The target is a bacterial thiamine-binding protein domain-containing protein, with this sequence: MPKVVAEVSIVPVGTKDTGVSRFVAAAIKALAQVAETQGLRYQVGPMGTAIEGDLDAVWQAVRAMQEAVIAEGAQRILTTLRIDDRRDKPENLERKVRAVAEQGAPIERR

The starting binder is a nanobody, numbered sequentially along its chain: EVQLVESGGGVVQPGGSLRLSCVASRITVSKTIMAWYRQTPGNQRDWLATIYIDASTKYADSVKGRFTVSRDNAKNTVYLQMNSLRPEDTALYYCRDIVRGYWGQGTLVTVSS

Structure prediction before any mutation:
Amino acid sequence: MPKVVAEVSIVPVGTKDTGVSRFVAAAIKALAQVAETQGLRYQVGPMGTAIEGDLDAVWQAVRAMQEAVIAEGAQRILTTLRIDDRRDKPENLERKVRAVAEQGAPIERR
Amino acid sequence: EVQLVESGGGVVQPGGSLRLSCVASRITVSKTIMAWYRQTPGNQRDWLATIYIDASTKYADSVKGRFTVSRDNAKNTVYLQMNSLRPEDTALYYCRDIVRGYWGQGTLVTVSS
């Protein structure tokens, strides 16, 4: 299976109070466990979580993340998943950032 | 192909106990996230309990303190210990591998006086 780079965000909708961080934590716990067994790499970011690995494993991880949020009591979830499935060259998280930096774009600031 | 086979269902009086088993084949229960659900006629399946790869557990409020999920890795089996059973626990009970989306065929639990 070719490796893909993906980004996922899972947003519980209509929650009563400030439980958002526990839902995100549950999703990341599920992702970490799938990643360990299926060789995914991931990076939690401020707007979502980047994931690298086999396409099928990414789908399985996203399913597990969504189910973990439901298990924490969410009754409505908006999940956004974007997948970059590039088959002409290998891709990874570091290479995507490096490619932008090599075009002279500032990728970090203080 | 993956199979999940539930067993241990039956008829029990209120206040009684049952232990459900879910024997898995072609997957390893310690390397995935396993969960229990139940369903009454005309309703969607309700989540009850989850056991994670690291063996940590979570429970729905409706069963917390009464039900316990566990697994035996040598037997590739997940269990649901059901105590203090009530008539509203009457349902078809399913185990699931939630990472891969597989379901068992279910085992019927009837709680009646």
């Amino acid at each position: 299976m070719p490796k893909v780079v993906a980004e996922v965000s899972i947003v519980p909708v209509g929650t009563k109070d400030t439980g958002v961080s526990r839902f995100v934590a549950a999703a990341i716990k599920a992702l970490a466990q799938v990643a360990e067994t299926q060789g995914l790499r991931y990076q939690v970011g401020p707007m979502g979580t980047a994931i690298e690995g086999d396409l099928d494993a990414v789908w399985q991880a996203v399913r597990a993340m969504q189910e973990a949020v439901i298990a924490e009591g969410a009754q409505r979830i908006l999940t956004t998943l974007r997948i970059d499935d590039r088959r002409d060259k290998p891709e990874n998280l570091e290479r995507k950032v490096r490619a932008v930096a090599e075009q002279g774009a500032p990728i970090e600031r203080r | 192909e993956v199979q999940l086979v539930e067993s241990g269902g039956g008829v029990v009086q209120p206040g009684g106990s049952l232990r459900l088993s879910c024997v898995a084949s072609r997957i390893t229960v310690s390397k995935t996230i396993m969960a229990w659900y139940r369903q009454t006629p005309g309703n969607q399946r309700d989540w009850l309990a989850t056991i994670y790869i690291d063996a940590s557990t979570k429970y729905a409020d409706s069963v917390k303190g009464r039900f316990t999920v566990s697994r035996d890795n040598a037997k590739n089996t997940v269990y649901l210990q059901m105590n203090s059973l009530r008539p509203e626990d009457t349902a078809l009970y399913y185990c699931r591998d939630i990472v891969r989306g597989y379901w068992g065929q279910g085992t019927l639990v009837t709680v009646s006086s």

All the structures and binding outcomes that follow come from computation, and none has been measured.

## Binder positions 33 and 54

I33 in the binder's CDR1 rests against target A30, and D54 in CDR2 hydrogen-bonds to target Q33. Is a variant with I to K at position 33 and D to N at position 54 a predicted improvement?

No, it is a large step backward, and the model cannot place it reliably. Burying a charged lysine against a small nonpolar alanine may be costly, though either replacement could be responsible.

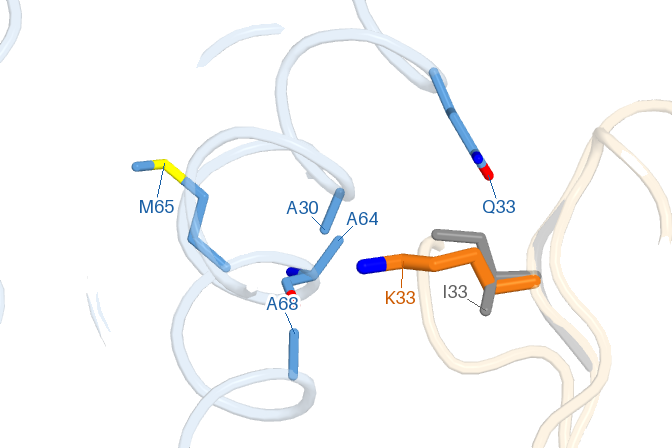
I to K at position 33, laid onto the earlier design's pose, with the old side chain gray, the new one orange and target A30, Q33, A64, M65 and A68 blue. Only one of the repeated predictions is pictured each time, with dashes for its possible hydrogen bonds; some don't hold up in repeat predictions, and the text doesn't count them.

## Binder position 58

Framework-adjacent K58, at the end of CDR2, forms a salt bridge with target E72. Does K to R at position 58 make the binder stick better in the model?

No, predicted binding stays roughly where it was. Arginine makes the same bridge, so either positive side chain seems to serve. The starting design remains the running best.

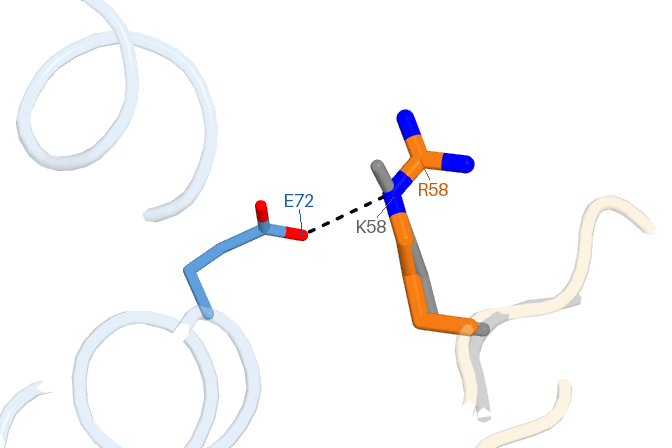
K to R at position 58, beside target E72.

## Binder positions 96 and 100

In CDR3, R96 forms a salt bridge with target E67 while sitting near the like charge of target R63. Binder R100 has a backbone hydrogen bond with R63. With R to F at position 96 and R to D at position 100, is predicted binding tighter, looser or the same?

Looser, with no dependable docking. Phenylalanine can offer E67 neither a charge nor a hydrogen bond, which may matter, but the charge reversal at 100 could contribute too.

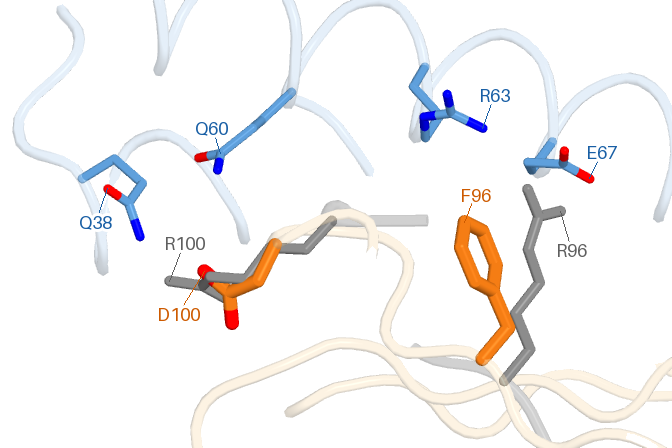
R to F at position 96 and R to D at position 100, with target Q38, Q60, R63 and E67.

## Binder positions 52 and 54

Y52 in CDR2 lies against target K29 and Q33, and binder D54 hydrogen-bonds to that same glutamine. Do Y to R at position 52 and D to Y at position 54 improve on the running best?

No, the prediction is far worse and the binding geometry uncertain. Adding a positive charge and removing a negative one near target K29 is plausibly unfavorable, though the two effects cannot be separated.

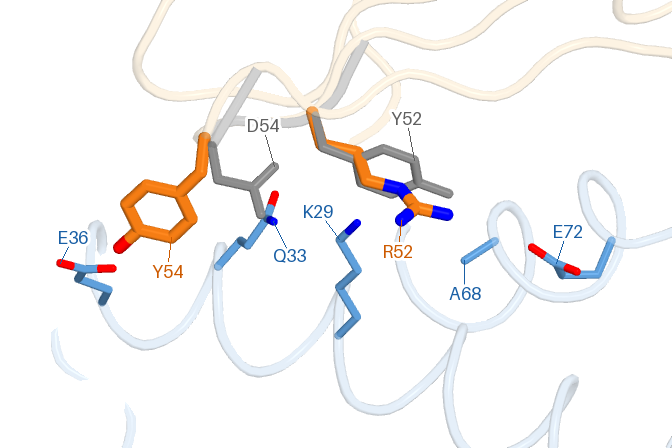
Y to R at position 52 and D to Y at position 54, laid onto the earlier pose near target K29, Q33, E36, A68 and E72.

## Binder positions 53 and 99

I53 in CDR2 meets target Q33 through packing and a backbone hydrogen bond. V99 in CDR3 touches target V34 and Q60 and has a backbone hydrogen bond with R63. Would I to S at position 53 and V to T at position 99 help the binder hold on?

No, they make predicted binding much worse, and no reliable complex emerges. Both give up nonpolar surface for a short polar side chain, so packing may suffer in either loop.

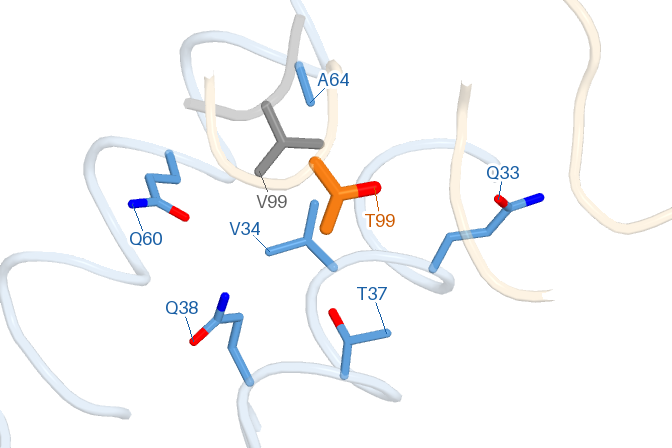
V to T at position 99, with target Q33, V34, T37, Q38, Q60 and A64.

## Another pairing at 53 and 99

Again, binder I53 sits against target Q33, and binder V99 against target V34 and Q60. What is the computed verdict on I to W at position 53 with V to G at position 99?

Much looser, with the binder's placement in doubt. Tryptophan may crowd the target helix, while glycine removes a side chain and could make CDR3 floppier. Either might be enough.

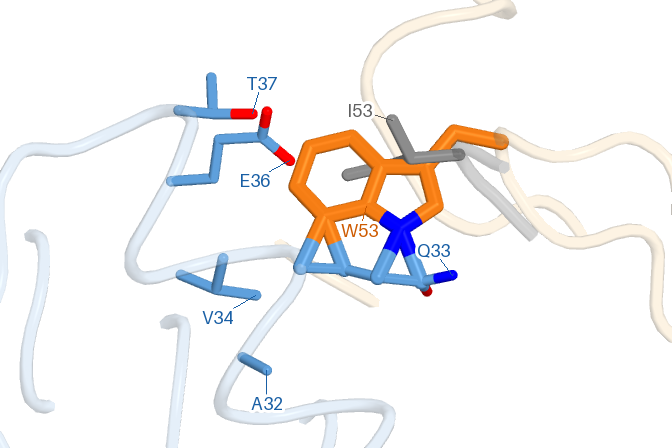
I to W at position 53, with target A32, Q33, V34, E36 and T37.

## Leucine at binder position 52

The ring of Y52 covers target K29 and Q33. Is Y to L at position 52 an improvement over the running best?

No, the model sees a large step backward and finds no convincing fit. Since this replacement comes alone, tyrosine evidently offers something leucine lacks, probably a broad, flat face for those long target side chains to lie on.

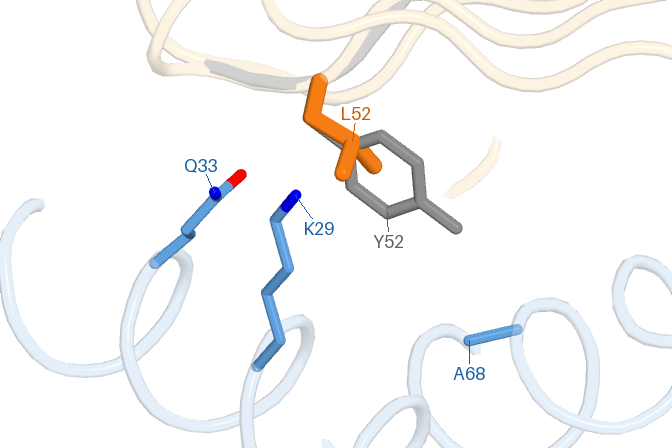
Y to L at position 52, laid onto the earlier pose near target K29, Q33 and A68.

## Isoleucine at binder position 52

Starting from the same tyrosine against target K29 and Q33, does Y to I at position 52 make the binder stick better?

No, predicted binding is far worse, again without a trustworthy pose. Two differently branched aliphatic side chains give the same result, suggesting that hydrophobicity alone cannot stand in for the ring.

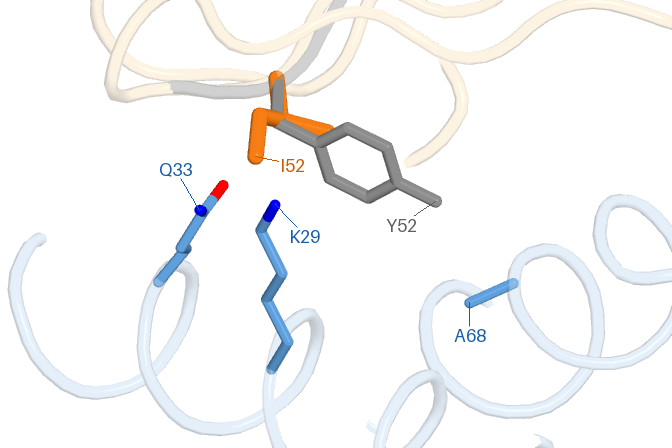
Y to I at position 52, laid onto the earlier pose near target K29, Q33 and A68.

## Binder positions 58 and 99

Binder K58 pairs with target E72, and binder V99 nestles against target V34 and Q60. Are K to W at position 58 and V to Y at position 99 expected to bind tighter, looser or the same?

Much looser, and the model cannot settle on a complex. Tryptophan cannot keep the salt bridge, and tyrosine may be too bulky for valine's place. The blame could lie with either.

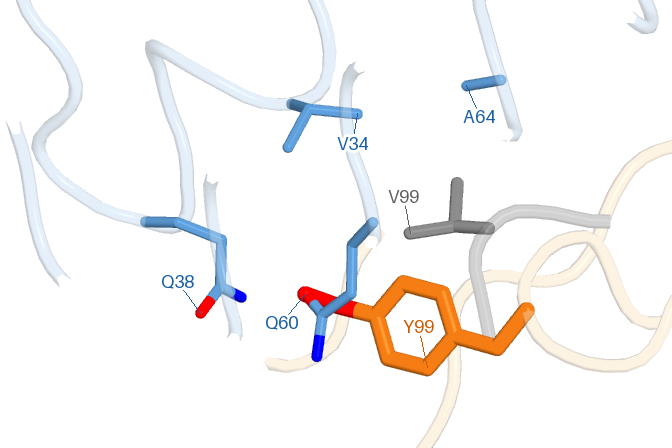
V to Y at position 99, with target V34, Q38, Q60 and A64.

## Binder position 56

S56 in CDR2 hydrogen-bonds to target K29. Is S to E at position 56 a predicted improvement?

Yes, it is. Glutamate lies along K29 and forms a salt bridge with it, so the gain likely comes from complementary charge and added contact. This variant becomes the running best, and E56 carries forward.

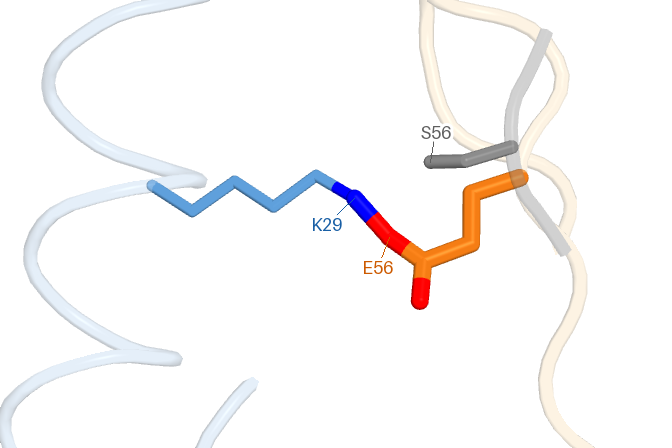
S to E at position 56, beside target K29.

## Tryptophan at binder position 52

In the running best, Y52 touches target Q33 and A68. Does Y to W at position 52 strengthen the modelled grip?

No, it makes predicted binding worse. Tryptophan keeps those contacts and also reaches target K29 and A30, so the contacts do not explain the decline. Tyrosine stays.

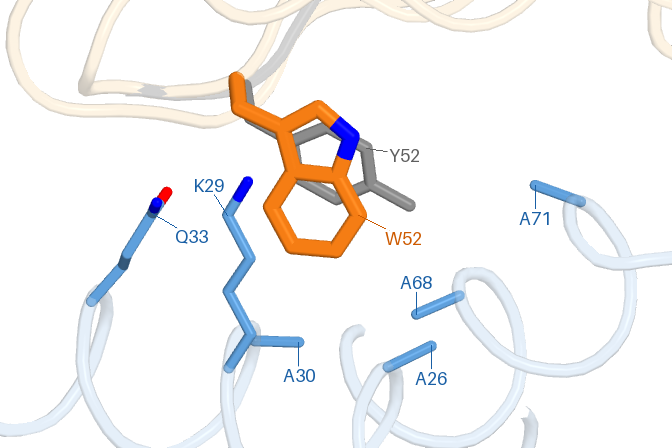
Y to W at position 52, with target A26, K29, A30, Q33, A68 and A71.

## Binder positions 56 and 101

Binder E56 lies along target K29 and bridges to its charge, while G101 in CDR3 only grazes target R63. What is the verdict on E to D at position 56 with G to K at position 101?

Far looser in the prediction, with no secure placement. Aspartate has less reach toward K29, and lysine could bring a repelling charge near R63. This pairing cannot tell us which matters.

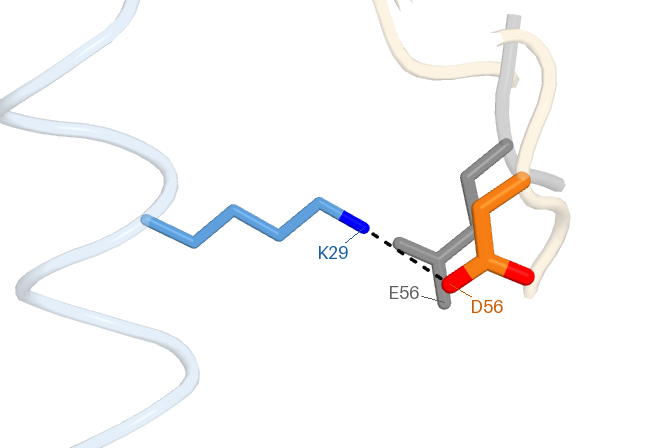
E to D at position 56, beside target K29.

## Binder positions 54 and 99

Binder D54 now has a salt bridge with target K29 as well as its hydrogen bond to Q33. Binder V99 still contacts target V34, Q60 and R63. Do D to S at position 54 and V to Y at position 99 improve on the running best?

No, they are a large predicted step backward, and the docking is unreliable. Serine gives up the negative charge, and tyrosine may crowd its site. Both variants with Y99 fare badly, but each carries another replacement.

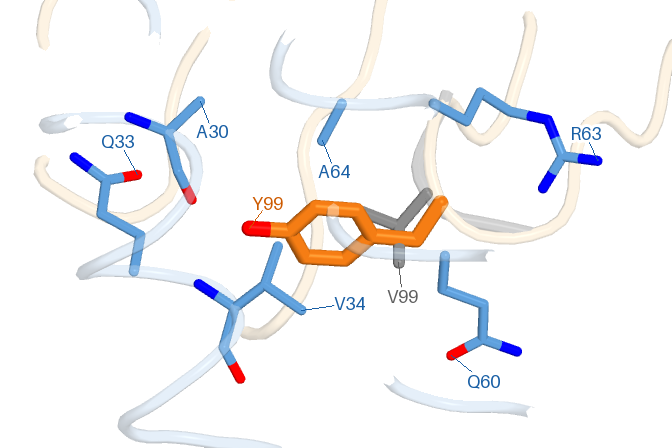
V to Y at position 99, laid onto the earlier pose near target A30, Q33, V34, Q60, R63 and A64.

## Binder position 98

I98 in CDR3 leans on target E67. Does I to W at position 98 make the binder stick better?

Yes, it improves predicted binding. Tryptophan spreads across target A64, E67, A68 and A71, where the small alanines probably leave room for a wide ring to lie close to the helix.

That seems to outweigh some losses: binder Y52 leaves target A68, binder D54 loses its bridge to target K29, and binder V99 leaves target V34. W98 joins E56 in the running best.

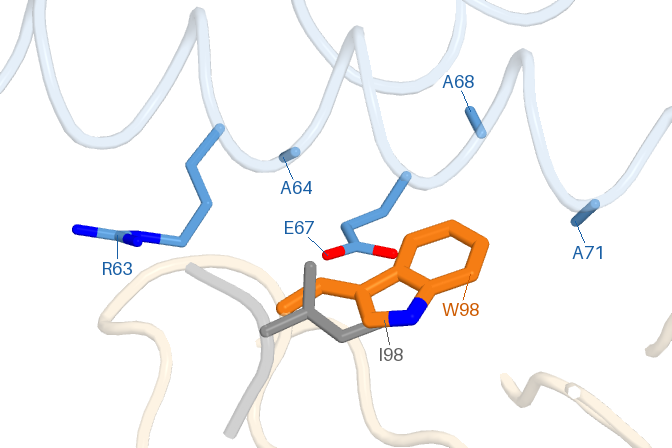
I to W at position 98, with target R63, A64, E67, A68 and A71.

## Binder positions 98 and 99

Binder W98 covers target A64, E67, A68 and A71, while binder V99 touches target Q60 and keeps its backbone hydrogen bond with R63. With W to K at position 98 and V to T at position 99, is modelled binding tighter, looser or the same?

Much looser, and the pose becomes doubtful. Lysine is likely a poor cover for the alanine patch, even with target E67 nearby, though threonine may share the responsibility.

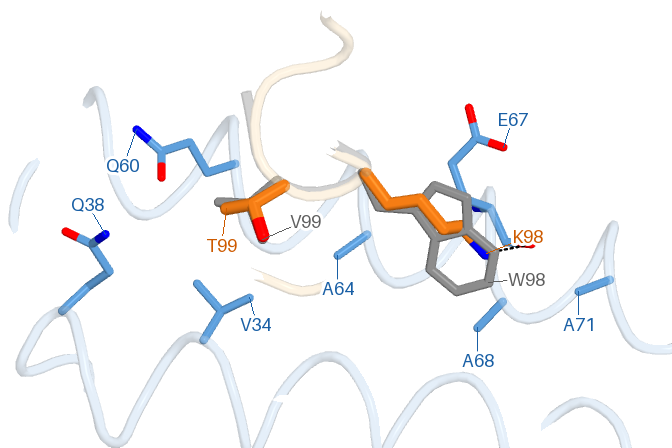
W to K at position 98 and V to T at position 99, with target V34, Q38, Q60, A64, E67, A68 and A71.

## Binder positions 52 and 99

Binder Y52 now rests on target K29 and Q33, and binder V99 contacts target Q60 and R63. Is Y to W at position 52 with V to E at position 99 an improvement?

Yes, the prediction improves, and both replacements enter the running best. W52 touches target K29, A30, Q33 and A68. E99 lies against target V34 and Q60 and hydrogen-bonds to Q38, although the backbone bond with R63 is gone.

Glutamate's length may let it pack with its stem while its tip finds a polar partner. W52 alone was unfavorable before W98 arrived, so the gain could reflect E99, the changed surroundings or the combination.

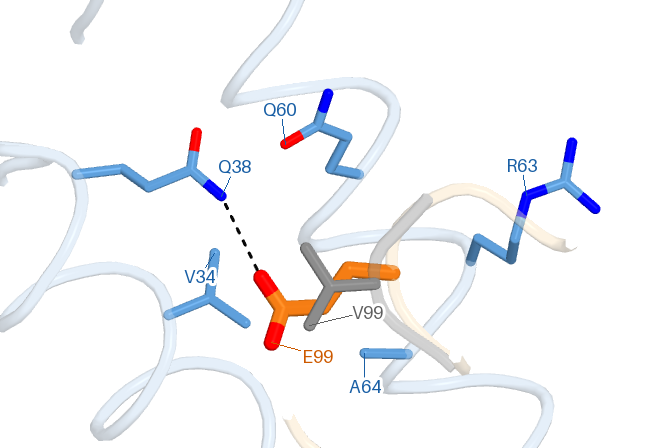
V to E at position 99, with target V34, Q38, Q60, R63 and A64.

## Binder position 55

A55 in CDR2 has no lasting contact with the target. Does A to G at position 55 help the binder hold on?

No, predicted binding stays about where it was. Glycine makes no steady contact either, so the methyl group appears to matter little. The running best keeps alanine.

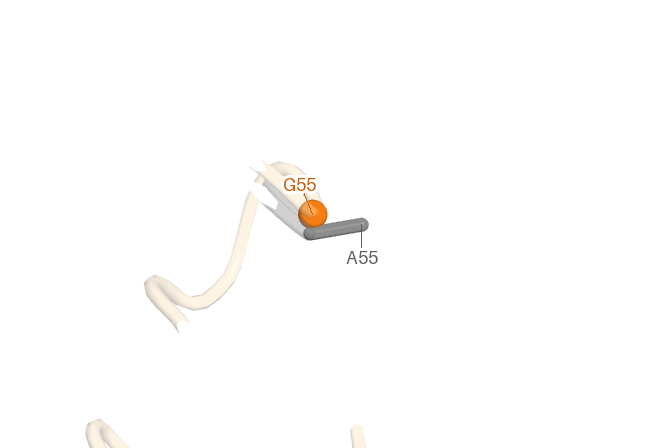
A to G at position 55, with no target residue close enough to draw.

## Binder positions 28 and 96

T28 in CDR1 makes no consistent target contact, while binder R96 bridges to target E67 close to the positive R63. What is the computed verdict on T to S at position 28 with R to Y at position 96?

About the same, so neither is kept. S28 also stays clear of the target. Y96 rests against E67 and hydrogen-bonds to it, while binder E99 loses touch with target Q60. The new contacts and relief from charge repulsion may roughly offset the losses.

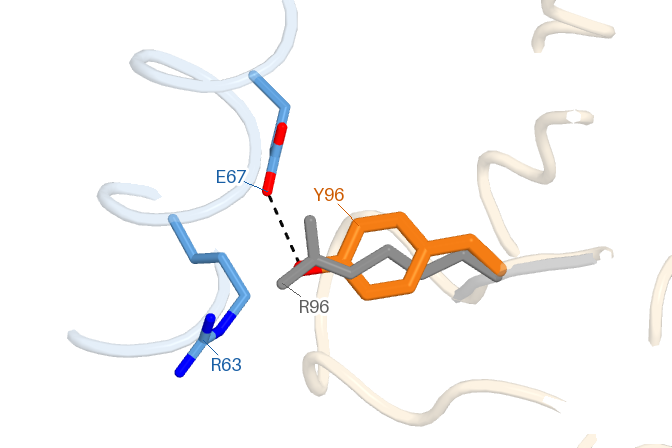
R to Y at position 96, with target R63 and E67.

## What this target wants from a binder

The best design overall carries Y to W at position 52, S to E at position 56, I to W at position 98 and V to E at position 99. It is predicted to bind far better than the start, with a confidently modelled interface.

Its sequence is: EVQLVESGGGVVQPGGSLRLSCVASRITVSKTIMAWYRQTPGNQRDWLATIWIDAETKYADSVKGRFTVSRDNAKNTVYLQMNSLRPEDTALYYCRDWERGYWGQGTLVTVSS

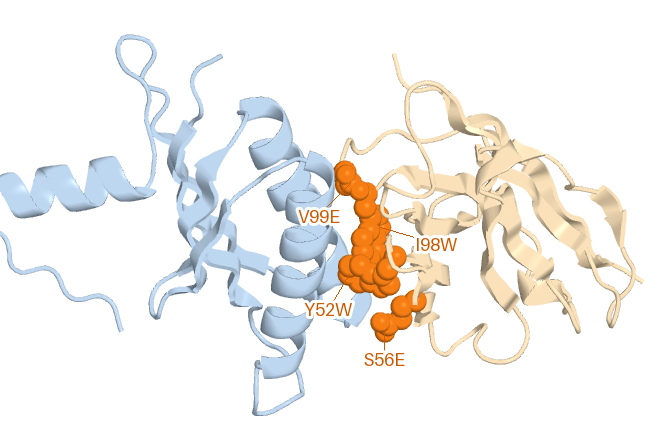
The whole final complex, with the target pale blue, the binder pale orange and the side chains that differ from the start as orange spheres.

The predictions favor broad rings against this helical surface. Binder position 98 suits tryptophan over the target's A64, A68 and A71. Position 52 suits an aromatic against target K29 and Q33, with tryptophan favored only in the company of W98 and E99.

They also favor matched polar partners: glutamate at binder 56 for target K29, lysine or arginine at 58 for target E72, and a hydrogen-bond donor at 96, arginine or tyrosine, for target E67. Glutamate at 99 reaches target Q38, though its contribution is never isolated.

Other contacts persist from the start. Binder I33 meets target A30, binder I53 and D54 engage target Q33, and framework Y37 and W47 meet target E67 and A71, respectively.

The clearest things to avoid, by these predictions, are leucine and isoleucine at binder 52. Lysine at 33, 98 or 101, threonine, glycine or tyrosine at 99, and the replacements tried at 53 and 54 also deserve caution, but they appear only in pairs, so their individual costs remain uncertain.